Side-chain changes in an antibody Fv directed at an HD domain-containing protein

The binder covers a largely helical surface of an HD domain-containing protein from Pseudomonadota. A short loop between two helices exposes a glycine and a leucine, with polar side chains on one side and, on the other, a hydrophobic patch that extends to a helix near the C-terminus. All structures and outcomes described here are computational predictions, and none comes from an assay.

Target sequence: MTWSSPAVNHWTAAIDPVLSRALKAHDASIAEHCDRVASLAVLLGKAVGLLQHDLAVLTLSAHLHDIGKMDIPDAILRKAGPLDAMERAVMQTHSVRGEGIILAHRDLSFRKEIATVVRHHHEHWNGGGYPDGLRTGAIPLLSRILSVIDSYDAMTSPRPYHRVRTHAAALSTLDAERGVKHDPALLDAFLACRFK

Starting Fv: VH: EVQLVESGGGLVQPGGSLRLSCAASGFTDKYGQMHWVRQAPGKGLEWVASILVFIRTAYYADSVKGRFTISADTSKNTAYLQMNSLRAEDTAVYYCARESSEEDFFYWGQGTLVTVSS VL: DIQMTQSPSSLSASVGDRVTITCRASQSIPDDFAWYQQKPGKAPKLLIYSADKLESGVPSRFSGSRSGTDFTLTISSLQPEDFATYYCQQYYSRPITFGQGTKVEIK

A model of the two together, with the target as the first chain:
Amino acid sequence: MTWSSPAVNHWTAAIDPVLSRALKAHDASIAEHCDRVASLAVLLGKAVGLLQHDLAVLTLSAHLHDIGKMDIPDAILRKAGPLDAMERAVMQTHSVRGEGIILAHRDLSFRKEIATVVRHHHEHWNGGGYPDGLRTGAIPLLSRILSVIDSYDAMTSPRPYHRVRTHAAALSTLDAERGVKHDPALLDAFLACRFK
Amino acid sequence: EVQLVESGGGLVQPGGSLRLSCAASGFTDKYGQMHWVRQAPGKGLEWVASILVFIRTAYYADSVKGRFTISADTSKNTAYLQMNSLRAEDTAVYYCARESSEEDFFYWGQGTLVTVSS
Amino acid sequence: DIQMTQSPSSLSASVGDRVTITCRASQSIPDDFAWYQQKPGKAPKLLIYSADKLESGVPSRFSGSRSGTDFTLTISSLQPEDFATYYCQQYYSRPITFGQGTKVEIK
């Protein structure tokens, strides 16, 4: 099965040039990750029946979901090897820091909606995520979509000290996290999508 | 041929409950959306509820929130509207509808009448 | 919520007349907008989707257009079978909303 990206022209609000450029200037690989997540998130959002307003919010949220990493110290952000418990705690703040950056950017369309989605994009279906430990339906739908796509991109894209997984291996890993990290219904929708 | 068939309408007293069904046939995609739209006698169309069937996410008009529940059974290709705490203003013909590929409401059922009166 | 304000509420016209019906959105929306025709005792029928695209099987005398937040349905030459009530709808965001309707009566 071959993956392809459809055109997203009808689904996107204008990408915010200020925040997008700032993220890219800070770290191009994080910006590229966010852009790939946006492309796949729109496909899943369309497949599950989101209307254009929510697709626009999803797209912008995906492009900016890691914006808070601009405020993570480089020694932690770029560390070769695993993070210790303190470093993980600092890294986890990127969701709240991203929310703050977005709320401060007063000209951004859908500002408050995007900030909420970005804050919660690491919540886990079982309540074991961060920052608030939300569970199940308390997690914003768009954050649950991002959670699936973010995990998939992390497994299938090149990164230092990381073997790229095949599509099939990534899906198997996602399925193992069903009901733990990921919303089972959204995971089912992602698995049913036939990306060529 | 694509068809939507509503059932379960009838006469009910205020405060009562009723469950509407919408059976879909002829669709090749089981994972779309189902919608309920109502029309009070002599009045316009009012969207009531939608369900994103595959992910079971539901949306409601403010006028029915907390009283109505939309659900779906994908194995039967059927959507339901559970209506509780019914009021006289809920009296209407209830249509189910489904999107085409364009999210517009292209497919409509024939409607089922719900009358709420003493 | 996006309100759709439709005008006029009713009109009378002769066969052959050009008829226009306007629907105004309370805020900017893209082209996620539709027009429906409803005859007495029947379910609504889709005429126009994506603001200006004619549904298959709908006569070419029907057309839709958009200018800013104003959406217009035009019947270029009214026919007797066009006696009906017409509704606009936005499907850009939830809650999905309809206009209040325009009843078209043939003189």
């Amino acid at each position: 099965m071959t993956w392809s990206s459809p055109a997203v022209n009808h689904w996107t609000a204008a990408i915010d040039p200020v925040l997008s450029r700032a993220l890219k200037a800070h770290d191009a690989s994080i910006a590229e990750h966010c852009d790939r997540v946006a492309s796949l998130a729109v496909l899943l959002g369309k497949a599950v029946g989101l209307l254009q307003h929510d697709l626009a919010v999803l797209t912008l949220s995906a492009h900016l979901h890691d914006i808070g990493k601009m405020d993570i110290p480089d020694a932690i952000l770029r560390k070769a090897g695993p993070l210790d418990a303190m470093e993980r705690a600092v890294m986890q703040t990127h969701s709240v820091r991203g929310e703050g950056i977005i709320l401060a950017h007063r000209d951004l369309s859908f500002r408050k909606e995007i900030a909420t989605v970005v804050r919660h994009h690491h919540e886990h279906w079982n309540g074991g995520g961060y920052p608030d430990g939300l569970r199940t339906g308390a997690i914003p739908l768009l954050s649950r979509i991002l959670s699936v796509i973010d995990s998939y991109d992390a497994m299938t894209s090149p990164r230092p000290y990381h073997r790229v997984r095949t599509h099939a291996a990534a899906l198997s890993t996602l399925d193992a996290e069903r009901g733990v990290k990921h919303d089972p219904a959204l995971l089912d929708a992602f698995l049913a999508c036939r990306f060529k | 041929e694509v068809q939507l068939v509503e059932s379960g309408g009838g006469l009910v007293q205020p405060g009562g409950s009723l469950r509407l069904s919408c059976a879909a046939s002829g669709f090749t995609d089981k994972y779309g959306q189902m919608h309920w739209v109502r029309q009070a006698p002599g009045k316009g169309l009012e969207w009531v509820a939608s369900i994103l069937v595959f992910i079971r996410t539901a949306y409601y008009a403010d006028s029915v929130k907390g009283r109505f529940t939309i659900s779906a059974d994908t194995s039967k290709n059927t959507a339901y509207l559970q209506m509780n705490s019914l009021r006289a203003e809920d009296t209407a013909v209830y249509y189910c509808a489904r999107e085409s590929s364009e999210e517009d409401f292209f497919y409509w059922g024939q409607g089922t009448l719900v009358t709420v009166s003493s | 919520d996006i309100q759709m304000t439709q005008s006029p509420s009713s009109l009378s016209a002769s066969v052959g007349d050009r008829v226009t019906i306007t629907c105004r959105a309370s805020q900017s929306i893209p082209d996620d907008f539709a027009w429906y025709q409803q005859k007495p005792g029947k379910a609504p029928k889709l005429l126009i989707y994506s603001a200006d695209k004619l549904e298959s099987g709908v006569p070419s005398r029907f057309s839709g257009s958009r200018s800013g937040t104003d959406f217009t349905l035009t019947i270029s030459s009214l026919q007797p079978e066009d006696f009906a009530t017409y509704y606009c709808q936005q499907y850009y965001s939830r809650p999905i909303t309809f206009g209040q309707g325009t009843k078209v009566e043939i003189k």

HC and LC mark the binder's heavy and light chains, each numbered sequentially. In the starting design, which is the first lead, HC I55 sits against the hydrophobic patch of target V48, L141, A185 and L186, and HC F54 lies along target D188, A189 and A192. HC Q33 and HC L52 cover target G49, while HC E103, LC R94 and LC I96 gather around target L51. On the polar side, LC D32 meets target Q52, LC S93 meets target H53, and LC Y92 rests against both, with backbone-to-backbone hydrogen bonding.

Swapped into the starting design, LC D32H and LC Y91F are predicted to impair binding severely. Beforehand, LC D32 contacts target Q52 and LC Y91 grazes target L51, but the variant cannot be placed reliably on the target. Histidine brings a bulkier ring to CDR-L1 and phenylalanine removes a hydroxyl from CDR-L3. Either could be responsible, and neither is kept.

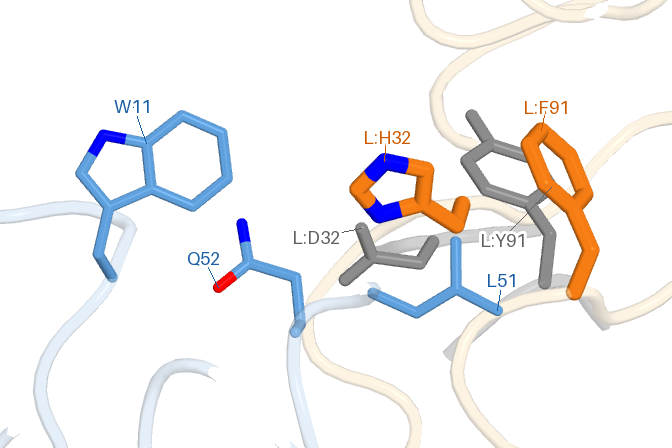
LC D32H and LC Y91F are laid onto the earlier pose near target W11, L51 and Q52, with old side chains gray, new ones orange and target residues blue. Throughout, dashed lines are the polar contacts of just the one model drawn; the text counts only contacts that most of the models share.

Following HC S101Y, the binder is expected to hold the target far less tightly. This CDR-H3 serine has no steady target contact, yet with tyrosine no dependable binding mode emerges. The large ring may crowd the edge of the interface or reshape the loop, and the serine stays.

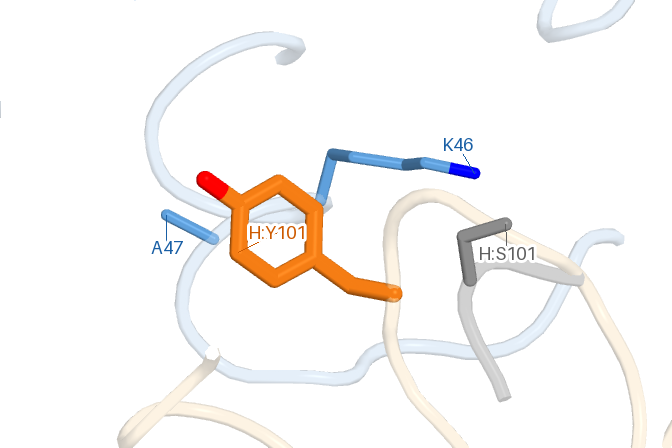
HC S101Y is laid onto the earlier pose beside target K46 and A47.

Applied to the current lead, HC L52M strongly disfavors modelled binding. The leucine in CDR-H2 lies against target G49, whereas the methionine variant has no well-defined placement. Glycine leaves the target backbone exposed, and a compact, branched leucine plausibly covers it better than a longer, more flexible chain. The change is dropped.

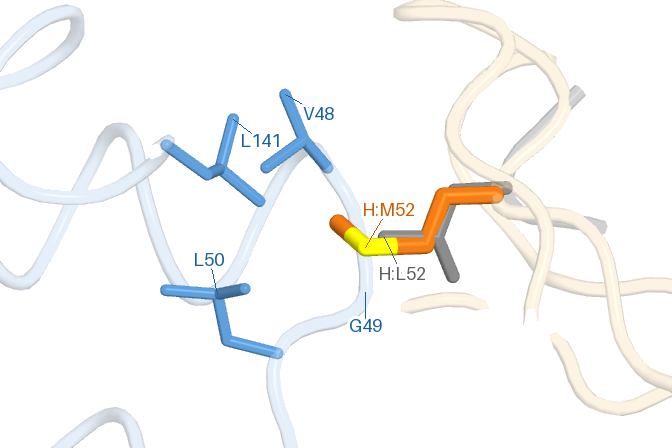
HC L52M is superimposed on the earlier pose with target V48, G49, L50 and L141.

For the variant with HC Y59F and LC Y92R, the computed strength of binding shrinks. In the lead, HC Y59 skims target L50, D54 and L141, and LC Y92 holds target Q52 and H53. The variant docks differently, with HC F59 against target V18 and LC R92 just reaching target R106 and D107. Arginine could in principle make the same backbone hydrogen bonds, so the tyrosine ring may help seat that segment, although the two changes cannot be separated. Both are discarded.

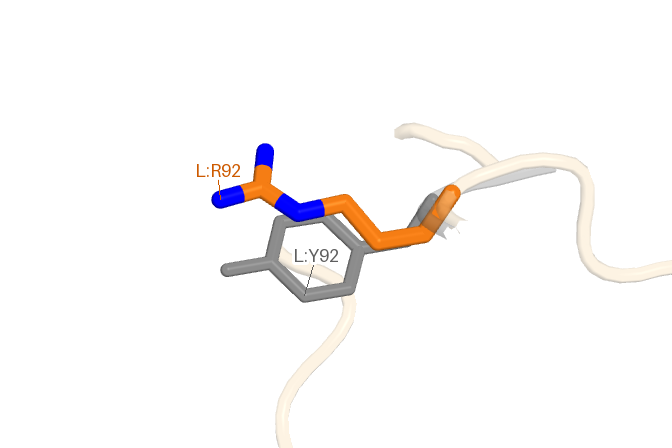
LC Y92R is shown with the old binder laid onto the new pose, where no target residue is near enough to be drawn.

According to the structural model, HC F54W with LC Y91I greatly decreases binding. The contacts of HC F54 with target D188, A189 and A192, and the light touch of LC Y91 on target L51, give way to an uncertain complex. Tryptophan may be too broad for that helix face, or the β-branched isoleucine may disturb CDR-L3. The lead is unchanged.

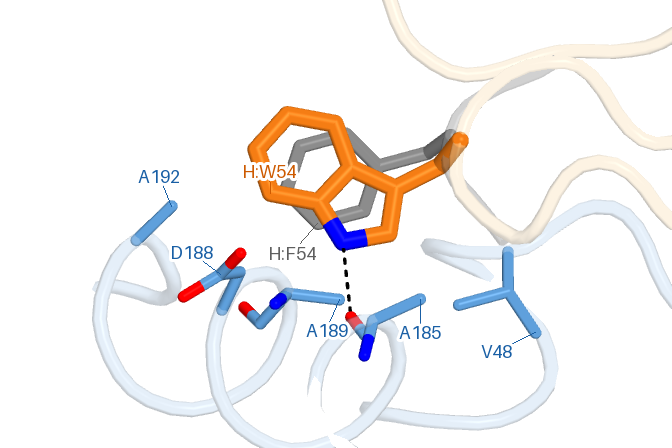
HC F54W is shown with target V48, A185, D188, A189 and A192.

After LC S93D, the binder shows a large loss in predicted affinity relative to the current lead. The serine sits against target H53, and although aspartate can pair with histidine, no convincing complex forms. Burying a charge next to the hydrogen-bonded backbone of LC Y92 may be too costly, and the serine is retained.

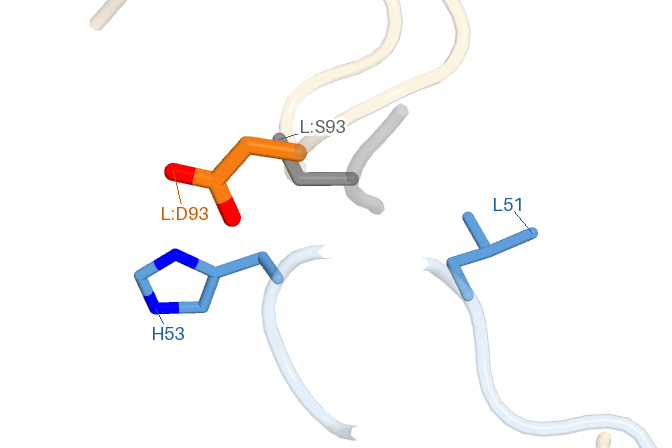
LC S93D is shown beside target L51 and H53.

Introduced together into the current lead, HC Q33G and HC E99D boost predicted binding. Glycine gives up the glutamine's contact with target G49, while aspartate brushes target L51 where glutamate had no steady partner. Elsewhere, HC Y31 gains a contact with target A47. Smaller side chains may let the heavy-chain loops settle more closely, but neither change can be credited alone. This variant becomes the lead.

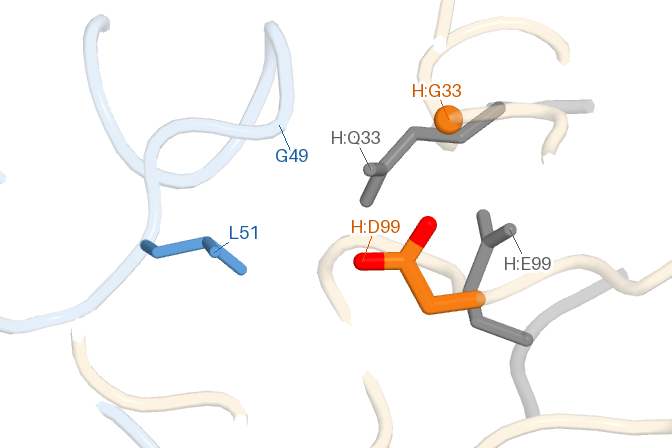
HC Q33G and HC E99D are shown with target G49 and L51.

Following HC I55Y, the binder is predicted to bind much less tightly than the new lead. Isoleucine fits against target V48, L141, A185 and L186, whereas tyrosine leaves the Fv without a settled position. The patch probably has little room for a ring or use for a hydroxyl, and the change is rejected.

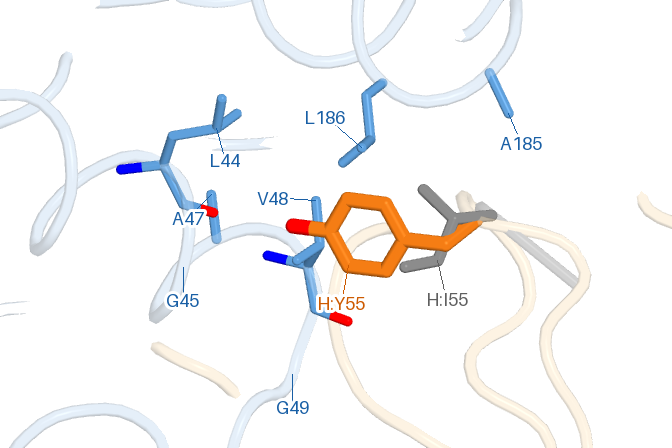
HC I55Y is laid onto the earlier pose among target residues including V48, G49, A185 and L186.

Applied to the current lead, HC I55L sharply disfavors computed binding. Leucine matches isoleucine in size and hydrophobicity, yet the fit around target V48 and L186 is no longer modelled with confidence. This suggests that shape matters, since leucine branches one carbon farther from the backbone. Isoleucine is kept.

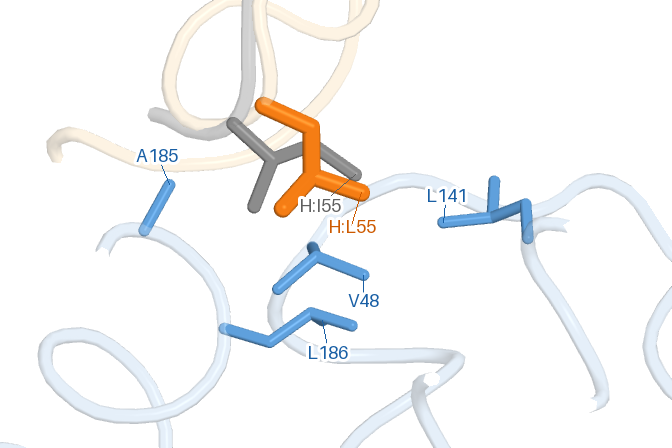
HC I55L is shown with target V48, L141, A185 and L186.

For the HC I55F variant, the expected strength of binding falls steeply. The isoleucine's hydrophobic contacts again give way to an unreliable placement, and the lead stands. Because phenylalanine lacks a hydroxyl, polarity alone is unlikely to explain the tyrosine result. All three replacements are consistent with a close fit around a β-branched side chain.

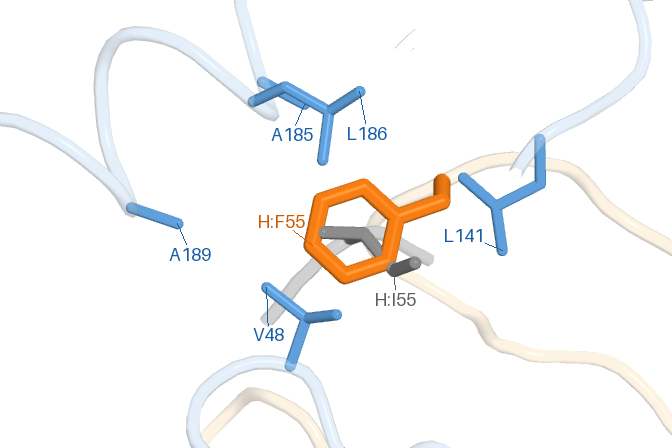
HC I55F is shown with target V48, L141, A185, L186 and A189.

In the structural model, HC S101P markedly decreases binding. In the current lead this serine lightly touches target K46 and A47, but with proline the complex is poorly defined. Proline restricts the backbone and removes its amide hydrogen, so it may, like tyrosine, upset the conformation of CDR-H3. It is not carried forward.

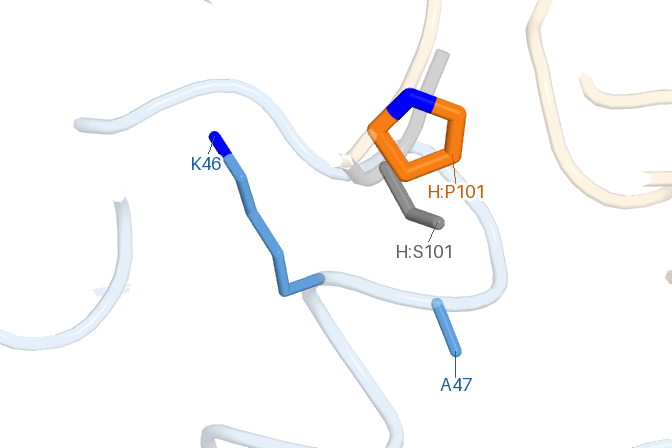
HC S101P is superimposed on the earlier pose near target K46 and A47.

After HC E103D and LC Y92Q, the binder shows a large loss in computed affinity. In the current lead, HC E103 has no steady contact, while LC Y92 still engages target Q52 and H53. The variant sits differently, with HC D103 in a backbone hydrogen bond to target R106 and LC Q92 grazing target R106 and D107. Both variants lacking LC Y92 thus relocate, which hints at an anchoring role for the ring, though each carries a second change. The pair is set aside.

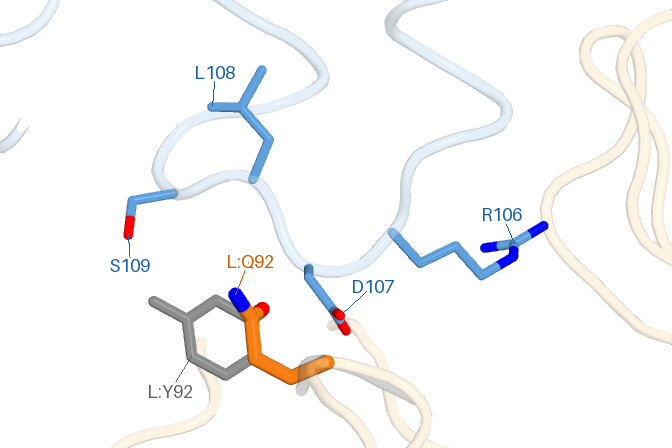
LC Y92Q is shown with the old binder laid onto the new pose, near target R106, D107, L108 and S109.

Swapped into the current lead, HC D99Y boosts modelled binding. Where aspartate only brushes target L51, tyrosine packs against it, and an aromatic face is probably a better partner for leucine than a carboxylate. Meanwhile, LC R94 exchanges its contact with target L51 for a salt bridge to target D54, and HC Y31 leaves target A47. The variant takes over as lead, retaining HC G33.

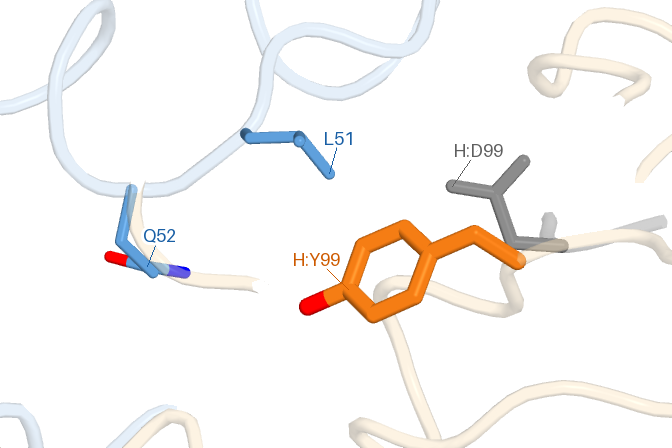
HC D99Y is shown with target L51 and Q52.

Following LC D32N, the binder is expected to bind the target more tightly, and the change is kept. Both side chains rest against target Q52, so the contacts alone do not explain the gain. A neutral amide of similar size may suit glutamine better, since it can both donate and accept hydrogen bonds. The histidine tried earlier is bulkier and was accompanied by another change.

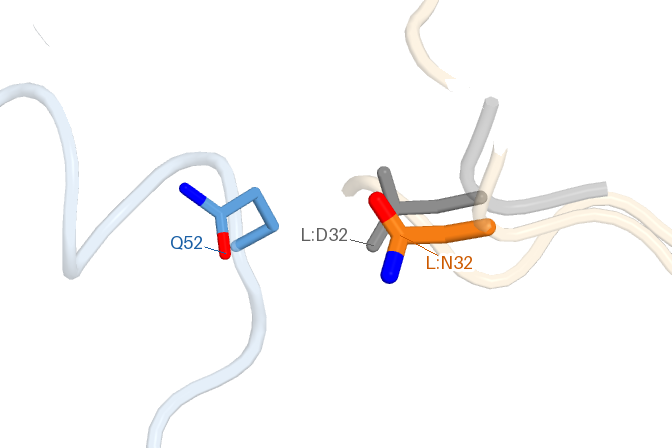
LC D32N is shown beside target Q52.

The best design carries HC Q33G, HC E99Y (by way of aspartate) and LC D32N, and is predicted to bind far better than the start. Its confidently modelled interface also places HC Y31 against target A192 and LC P30 against target W11.

Final Fv: VH: EVQLVESGGGLVQPGGSLRLSCAASGFTDKYGGMHWVRQAPGKGLEWVASILVFIRTAYYADSVKGRFTISADTSKNTAYLQMNSLRAEDTAVYYCARYSSEEDFFYWGQGTLVTVSS VL: DIQMTQSPSSLSASVGDRVTITCRASQSIPDNFAWYQQKPGKAPKLLIYSADKLESGVPSRFSGSRSGTDFTLTISSLQPEDFATYYCQQYYSRPITFGQGTKVEIK

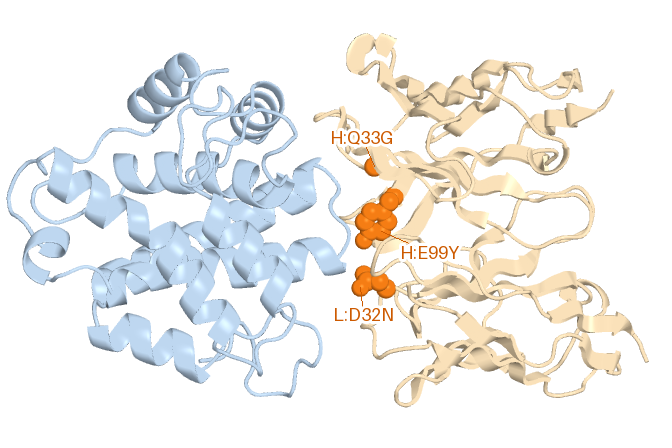
The whole final complex shows the target in pale blue and the binder in pale orange, with side chains that differ from the start as orange spheres.

The predictions favor a closely fitted hydrophobic CDR-H2, with isoleucine at HC 55 on the patch around target V48, leucine at HC 52 over target G49, and probably phenylalanine at HC 54 along target D188 and A189. Target L51 is best served by tyrosine at HC 99 alongside LC I96, in a design with glycine at HC 33 and with LC R94 paired to target D54. At target Q52 and H53, they favor neutral side chains: asparagine at LC 32, serine at LC 93 and, on the evidence of paired changes, tyrosine at LC 92. They argue against rings or altered branching at HC 55, methionine at HC 52, tyrosine or proline at HC 101, aspartate at LC 93 and, less certainly, replacing LC Y91.